# Mutating a minibinder against a YdhG-like protein

The target was a YdhG-like domain-containing protein from Bacillota.

Target sequence: MVKTTYRTIQDYVQGCDEEYRGRIQDILSICRELVPDAEEKISWGLPTFLYHGYLVQVGQCKGYIGFYPGDDAIREFQEELASYKCTKTAIHLPLHEKLPLALIRRILIFCKEYNETHD

Starting binder: QVLSIEEYIQILEKLFSRFDGDARHLIDRFYHYFEENYGNEYDEEFLRKLRSFAEQVAKAIKQYDKGEISYEELENKILEAFEEFLQ

Predicted structure:
């Protein structure tokens, strides 16, 4: 079991199981590339980016990577997300499948632009 | 008298609605855990654990509302209770 209270995203990633670490790091890198001004923190145990409000969370879950871009993003991309398990707030990214990095990038651009216009 | 799993989840969703999405991933993980381990069956042991977790969440939020603990302490208490629930 992994420690549940990390103070930094770097510490969180180091505490992840090996098979999650690179995948989570890939998503974090995209967030930092697209939204370099976002505040980074651990909130409720997960890597969290804030940019004109809530931007996104991401983390290790049992058997999947949880990607949490928010309700509006999931509704906007629901056709492209048809092959993924989604809840109202979460996209479940299967651990043993190739990450849809291009789709993740497009979702994050949407979230960034949404927050900039709805601040 | 005895609440269903759905009723406890609704209570947790209401309690977490205050955190502007930052804590909603816990509810998502609850549903996933329930689906993976119990399907549609109600297990007395699972209900007991879920009730205990919901009670700990409600207590921690009440303490926070009274100014007895900080936001960081609230997070830690709830995360510890969540980890205990998953065991």

Binding was never measured; every structure and outcome described here came from a computational prediction.

## Helix 2 and its surroundings

The first variant, D28Y, had a far worse predicted interface than the reference, which at this point was the starting binder. Asp28, on binder helix 2, had hydrogen-bonded to target Tyr64, Thr87 and His92 and rested against Tyr68 and Ala90. The variant could not be placed reliably on the target, probably because a bulky ring could not replace a compact carboxylate among these polar groups.

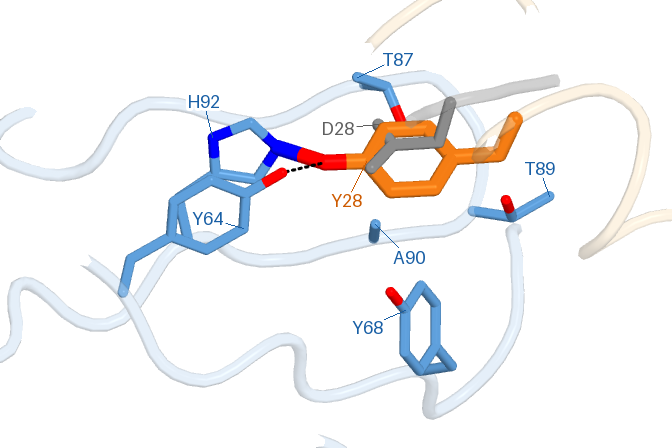
D28Y near target Tyr64, Thr87 and His92, with the old side chain in gray, the new one in orange and target residues in blue. The close-ups each come from a single predicted structure, whose polar contacts are dashed; only those that persist from model to model count as bonds in the text.

With D22Y/L74D, the binder was expected to bind much as before, so the reference stayed. On helix 2, Tyr22 kept its backbone hydrogen bond to target Gln57 but traded Asp22's hydrogen bond to Ser43 for packing against Thr48, Leu50 and Tyr54. On helix 4, Asp74 lost Leu74's contact with target Trp44. Gains and losses may have cancelled.

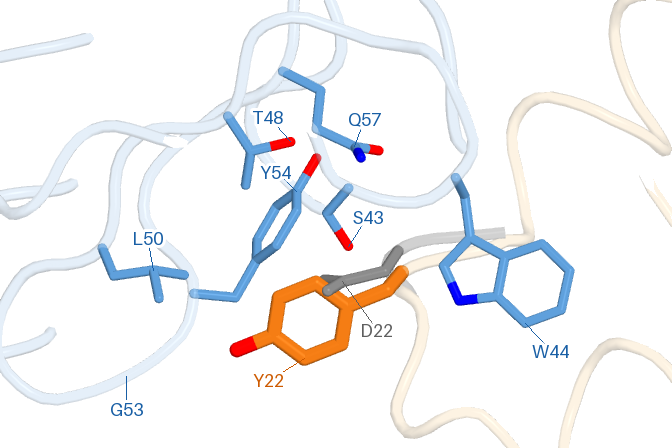
D22Y with target Ser43, Leu50, Tyr54 and Gln57.

The binder carrying R29Y/E75N fell far short of the reference in predicted binding. Arg29 on helix 2 had lain against target Cys61, while Glu75 on helix 4 had packed against target Trp44 and hydrogen-bonded to its backbone. No dependable binding arrangement emerged. Asparagine may have been too short to reach that backbone, though the tyrosine could equally have been responsible.

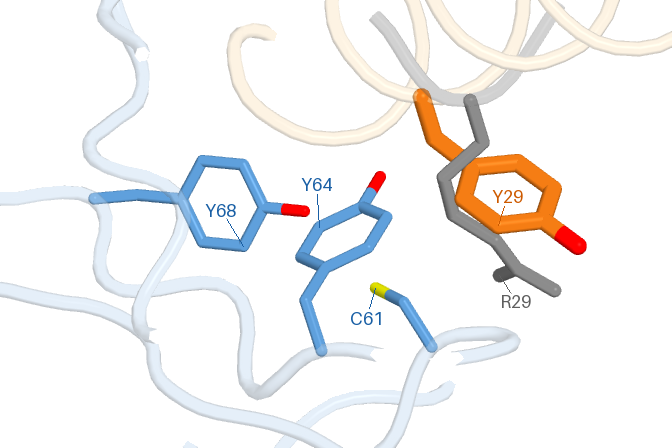
R29Y, overlaid on the earlier design's pose, near target Cys61, Tyr64 and Tyr68.

The D20I/H25M/H32L variant showed reduced predicted binding. Binder loop position 20 had no lasting contact before or after. On helix 2, Leu32 still met target Tyr64 and His92, and Met25 still met Trp44, Leu46 and Tyr68. However, methionine could not reproduce His25's hydrogen bond to the Trp44 backbone, and binder Asp28 lost its bond to Tyr64. Hydrophobic packing apparently did not make up for the missing polar contacts.

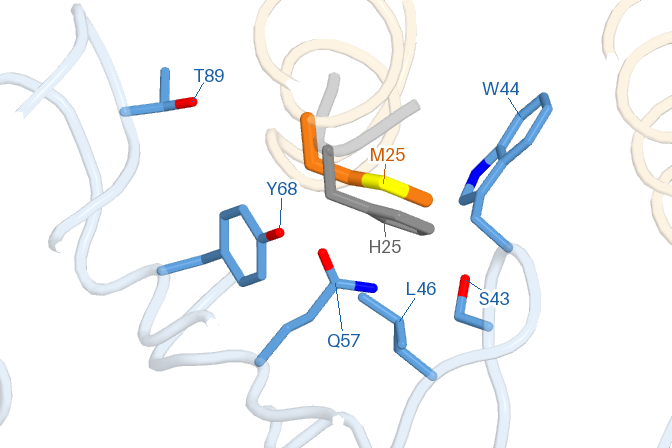
H25M among target Trp44, Leu46 and Tyr68.

## Helix 4 beside target Trp44

For E75Q/E80A, the modelled interface was better, and this variant became the reference. Like the glutamate, Gln75 lay against target Trp44 and hydrogen-bonded to its backbone; position 80 had no stable contact in either form. The contacts did not explain the gain. Glutamine offers the same reach without a charge, but either mutation could have helped.

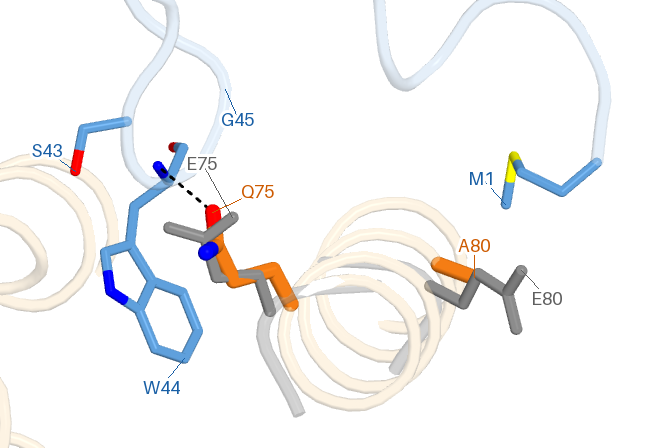
E75Q/E80A with target Ser43, Trp44 and Gly45.

With R24L/I78V/L79I, predicted binding stayed about level, and the mutations were not kept. On helix 2, Leu24 lost Arg24's contact with target Thr89. On helix 4, Val78 and Ile79 both remained against target Trp44, and Ile79 also reached Gly45. Modest exchanges among aliphatic side chains seemed tolerable beside the indole ring.

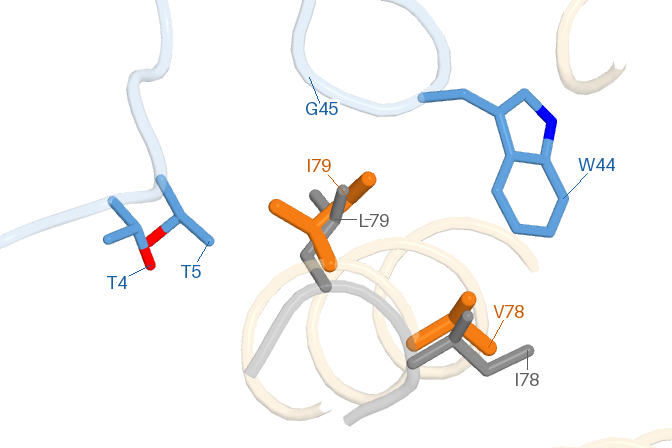
L79I and I78V near target Trp44 and Gly45.

The binder carrying Y71W/L79K/E83R was predicted to perform far below the reference. On helix 4, Tyr71 had hydrogen-bonded to target Trp44 and, with Leu79, packed against it, while Glu83 had touched target Thr4. The variant had no trustworthy placement. Losing the tyrosine hydroxyl or putting a charge beside the indole might have contributed, but the effects could not be separated.

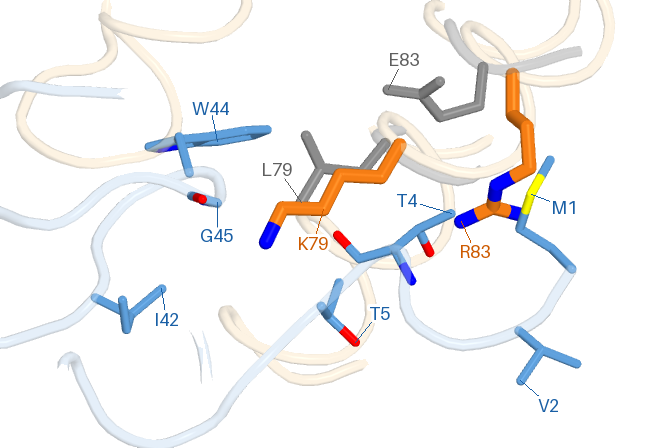
L79K and E83R, overlaid on the earlier design's pose, near target Thr4, Trp44 and Gly45.

The L79F variant showed weaker computed binding. Phe79 still contacted target Trp44 and added Gly45, as isoleucine had, so no lost contact accounted for the decline. The larger, rigid ring perhaps fitted less comfortably than an aliphatic chain.

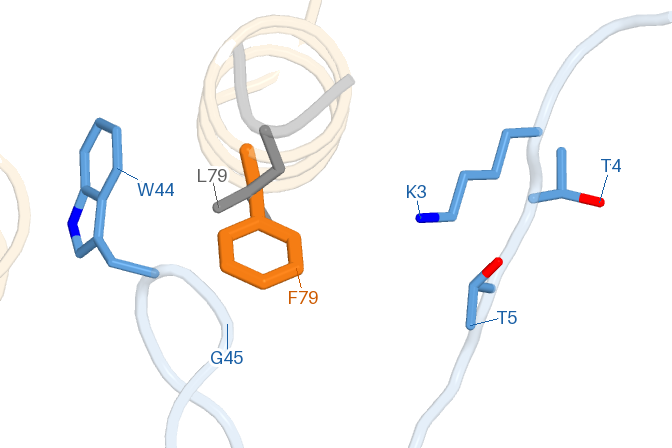
L79F with target Thr5, Trp44 and Gly45.

The predicted interface for R24K/L79E was far worse than the reference's. Arg24 had rested on target Thr89 and Leu79 on Trp44, and the variant found no convincing position on the target. Both charged replacements of Leu79 had now accompanied severe losses, suggesting a need for a nonpolar residue there, although neither was tested alone.

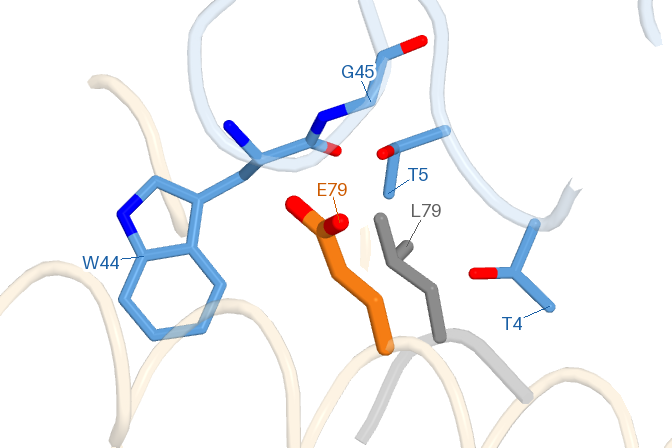
L79E near target Trp44 and Gly45.

## Along the face of helix 2

With R29K/E35R, the binder was expected to bind less tightly. Lys29 only grazed target Gln60, Cys61 and Tyr68, whereas Arg29 had packed against Cys61. Arg35 lost Glu35's salt bridge to target Lys85, replacing an attractive pair with like charges. Either change could have cost affinity in the model.

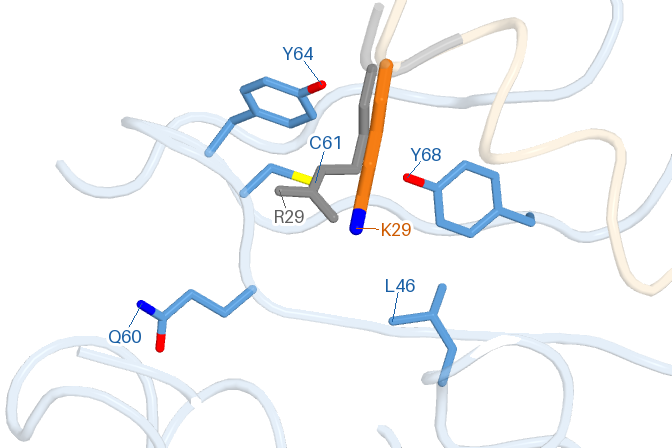
R29K near target Gln60, Cys61 and Tyr68.

The binder carrying D22E outperformed the reference in predicted binding and replaced it. Glu22 retained the hydrogen bonds to target Ser43 and Gln57, the latter involving backbone, and gained a salt bridge to Lys41 and packing against Tyr54. The extra methylene probably let the carboxylate reach the lysine without abandoning the serine, which tyrosine had failed to hold.

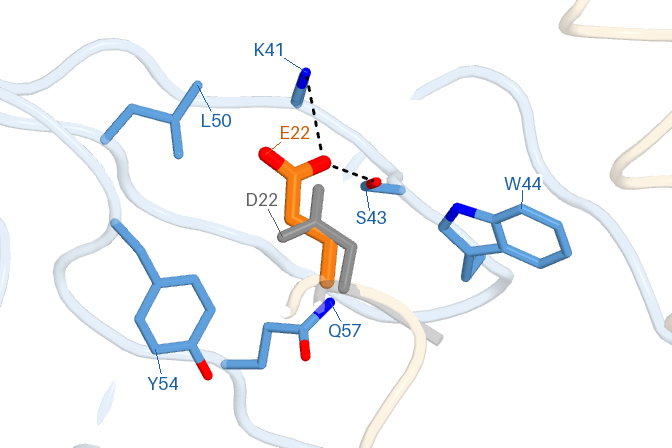
D22E with target Lys41, Ser43, Tyr54 and Gln57.

The L26E/R29E variant showed a large drop in predicted binding. Its contacts gave little explanation: Glu26 brushed target Trp44 as Leu26 had, and Glu29 still met Cys61, although binder Glu22 lost its packing on Ser43. Adding acidic groups near Glu22 and Asp28, one in place of a leucine, may have strained the binder's own helix.

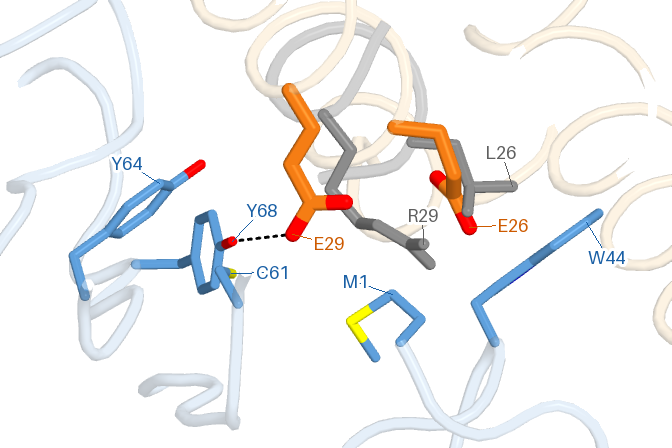
R29E and L26E near target Trp44, Cys61 and Tyr68.

For A23Q/D28E, the computed interface was far poorer than the reference's, and the binder's placement was uncertain. Ala23 had sat against target Trp44, and Asp28 had bonded to Tyr64, Thr87 and His92. Glutamine might have crowded the indole, or glutamate might have overshot the aspartate's partners despite keeping its charge.

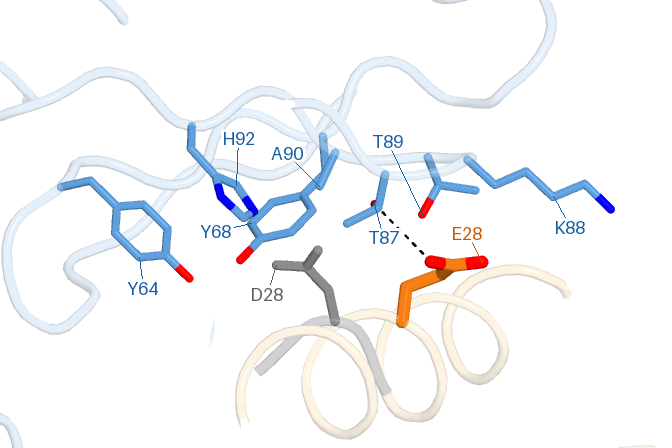
D28E among target Tyr64, Thr87 and His92.

With D28G, the binder was predicted to bind far less tightly. Glycine made only glancing contact with target Thr87 and Thr89, and the side-chain hydrogen bonds were gone. Since both enlarging and removing this side chain hurt, the site probably needed aspartate's particular length and polarity. Glycine also tends to destabilize helices.

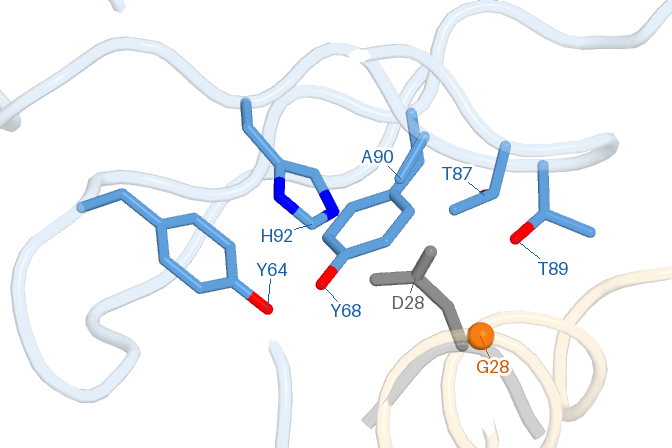
D28G near target Thr87, Thr89 and His92.

## The Trp44 contacts and outlying positions

The binder carrying Q75K underperformed the reference in modelled binding. Lys75 still lay against target Trp44 but no longer hydrogen-bonded to its backbone, and binder Tyr71 and Leu74 also lost their hold on that residue. New Trp44 contacts from binder Asp20 and Leu26 apparently did not compensate. Glutamate and glutamine can both accept a hydrogen bond through their side chains, whereas lysine cannot.

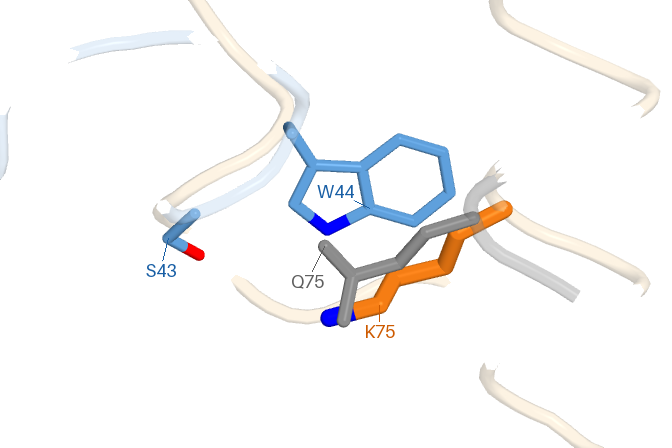
Q75K with target Ser43 and Trp44.

The D20K/V57A/I78V variant showed improved predicted binding and became the reference. Lys20 skimmed target Tyr54 as Asp20 had, position 57 on binder helix 3 made no lasting contact, and Val78 preserved the packing against target Trp44. The contacts left the gain unexplained, and I78V had appeared earlier in a neutral combination.

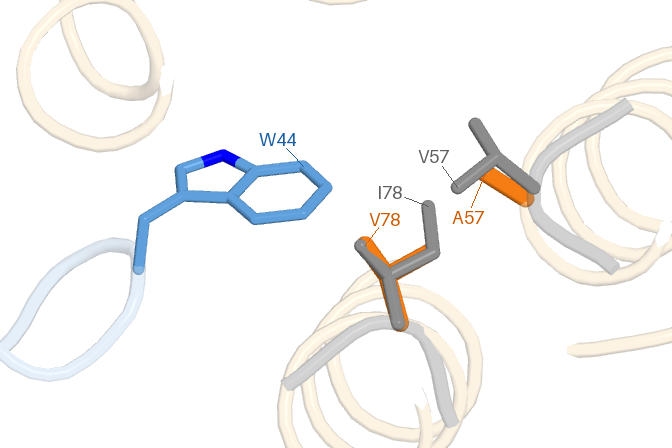
I78V and V57A, with target Trp44.

The predicted interface for Y42G/E83A was better, and both mutations were carried forward. Binder loop position 42 had no stable target contact in either form. Ala83 gave up Glu83's contact with target Thr4, and binder Asp28 stopped packing against His92. With no contact gained, the benefit may have arisen within the binder, since glycine suits many turns and alanine favors helices.

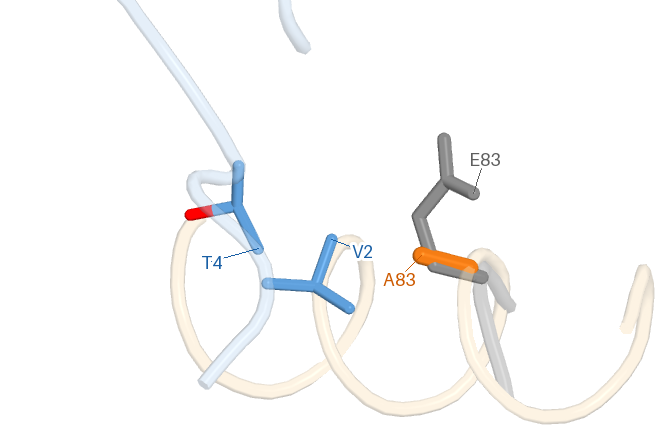
E83A near target Val2 and Thr4.

With H25P, the binder was expected to bind far more weakly. Pro25 touched target Leu46, Gln57 and Tyr68 but lost His25's packing and hydrogen bond with Trp44. The binder's Asp28 also lost its bond to target Thr87, and its Glu72 lost a salt bridge to target Arg7. Like methionine, proline could not supply histidine's hydrogen bond, and it may also have distorted helix 2.

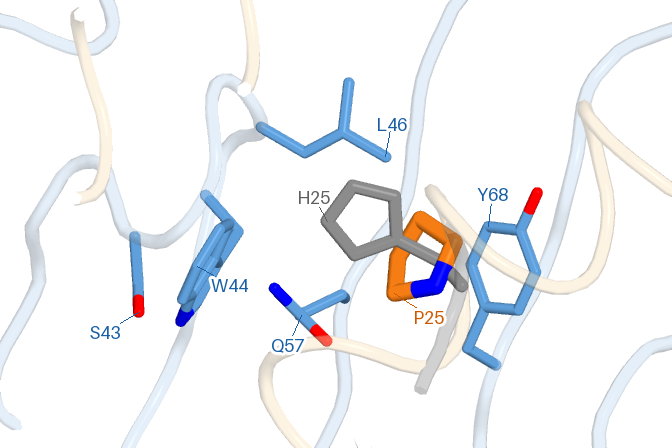
H25P with target Trp44, Leu46, Gln57 and Tyr68.

The binder carrying N40G roughly matched the reference in predicted binding, and the mutation was not kept. Neither residue at this binder loop position made steady contact with the target. Binder Asp28 regained its packing against target His92, without evident benefit.

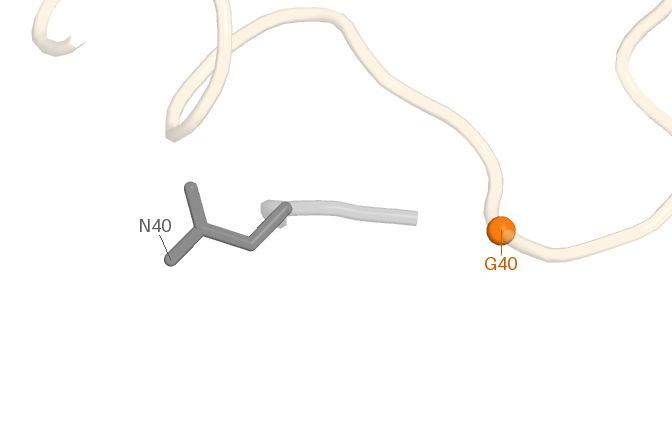
N40G, with the old binder overlaid on the new pose and no target residue close enough to draw.

## What the target wants from a binder

The best design combined D20K/D22E/Y42G/V57A/E75Q/I78V/E80A/E83A. It was predicted to bind far better than the starting binder, with a confidently modelled interface.

Final binder: QVLSIEEYIQILEKLFSRFKGEARHLIDRFYHYFEENYGNEGDEEFLRKLRSFAEQAAKAIKQYDKGEISYEELQNKVLAAFAEFLQ

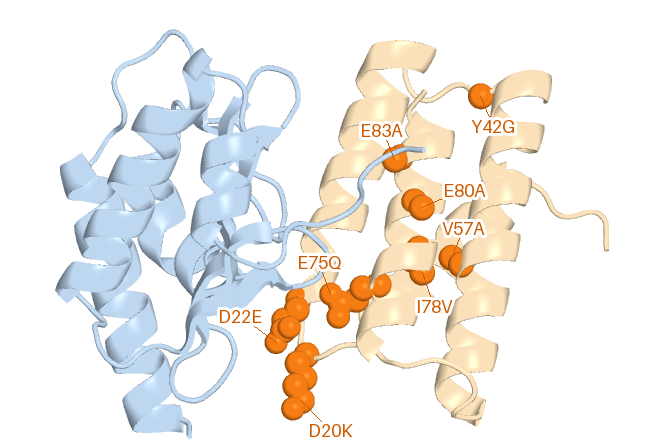
The final complex, with the target in pale blue, the binder in pale orange and side chains that differ from the start as orange spheres.

The predictions favored enclosing target Trp44 with binder Phe19, Ala23, Leu26, Tyr71, Leu74, Val78 and Leu79, while His25 and Gln75 hydrogen-bonded to its backbone and Tyr71 added a further bond. Position 79 appeared to prefer a medium-sized aliphatic side chain, and position 75 a hydrogen-bond acceptor with glutamine's reach.

On helix 2, the predictions favored a short carboxylate, Asp28, facing target Thr87 and His92, and a longer one, Glu22, linking target Lys41 and Ser43. The final model also paired binder Arg24, Glu35 and Glu72 with target Asp71, Lys85 and Arg7, respectively, and set binder Arg29 against Cys61 and His32 against Tyr64. None of these supporting positions was tested alone.

The clearest changes to avoid, according to the predictions, were tyrosine or glycine at binder position 28, proline at 25, lysine at 75 and phenylalanine at 79. Charges at 79 and any replacement of Arg29 also fared poorly, though only alongside other mutations.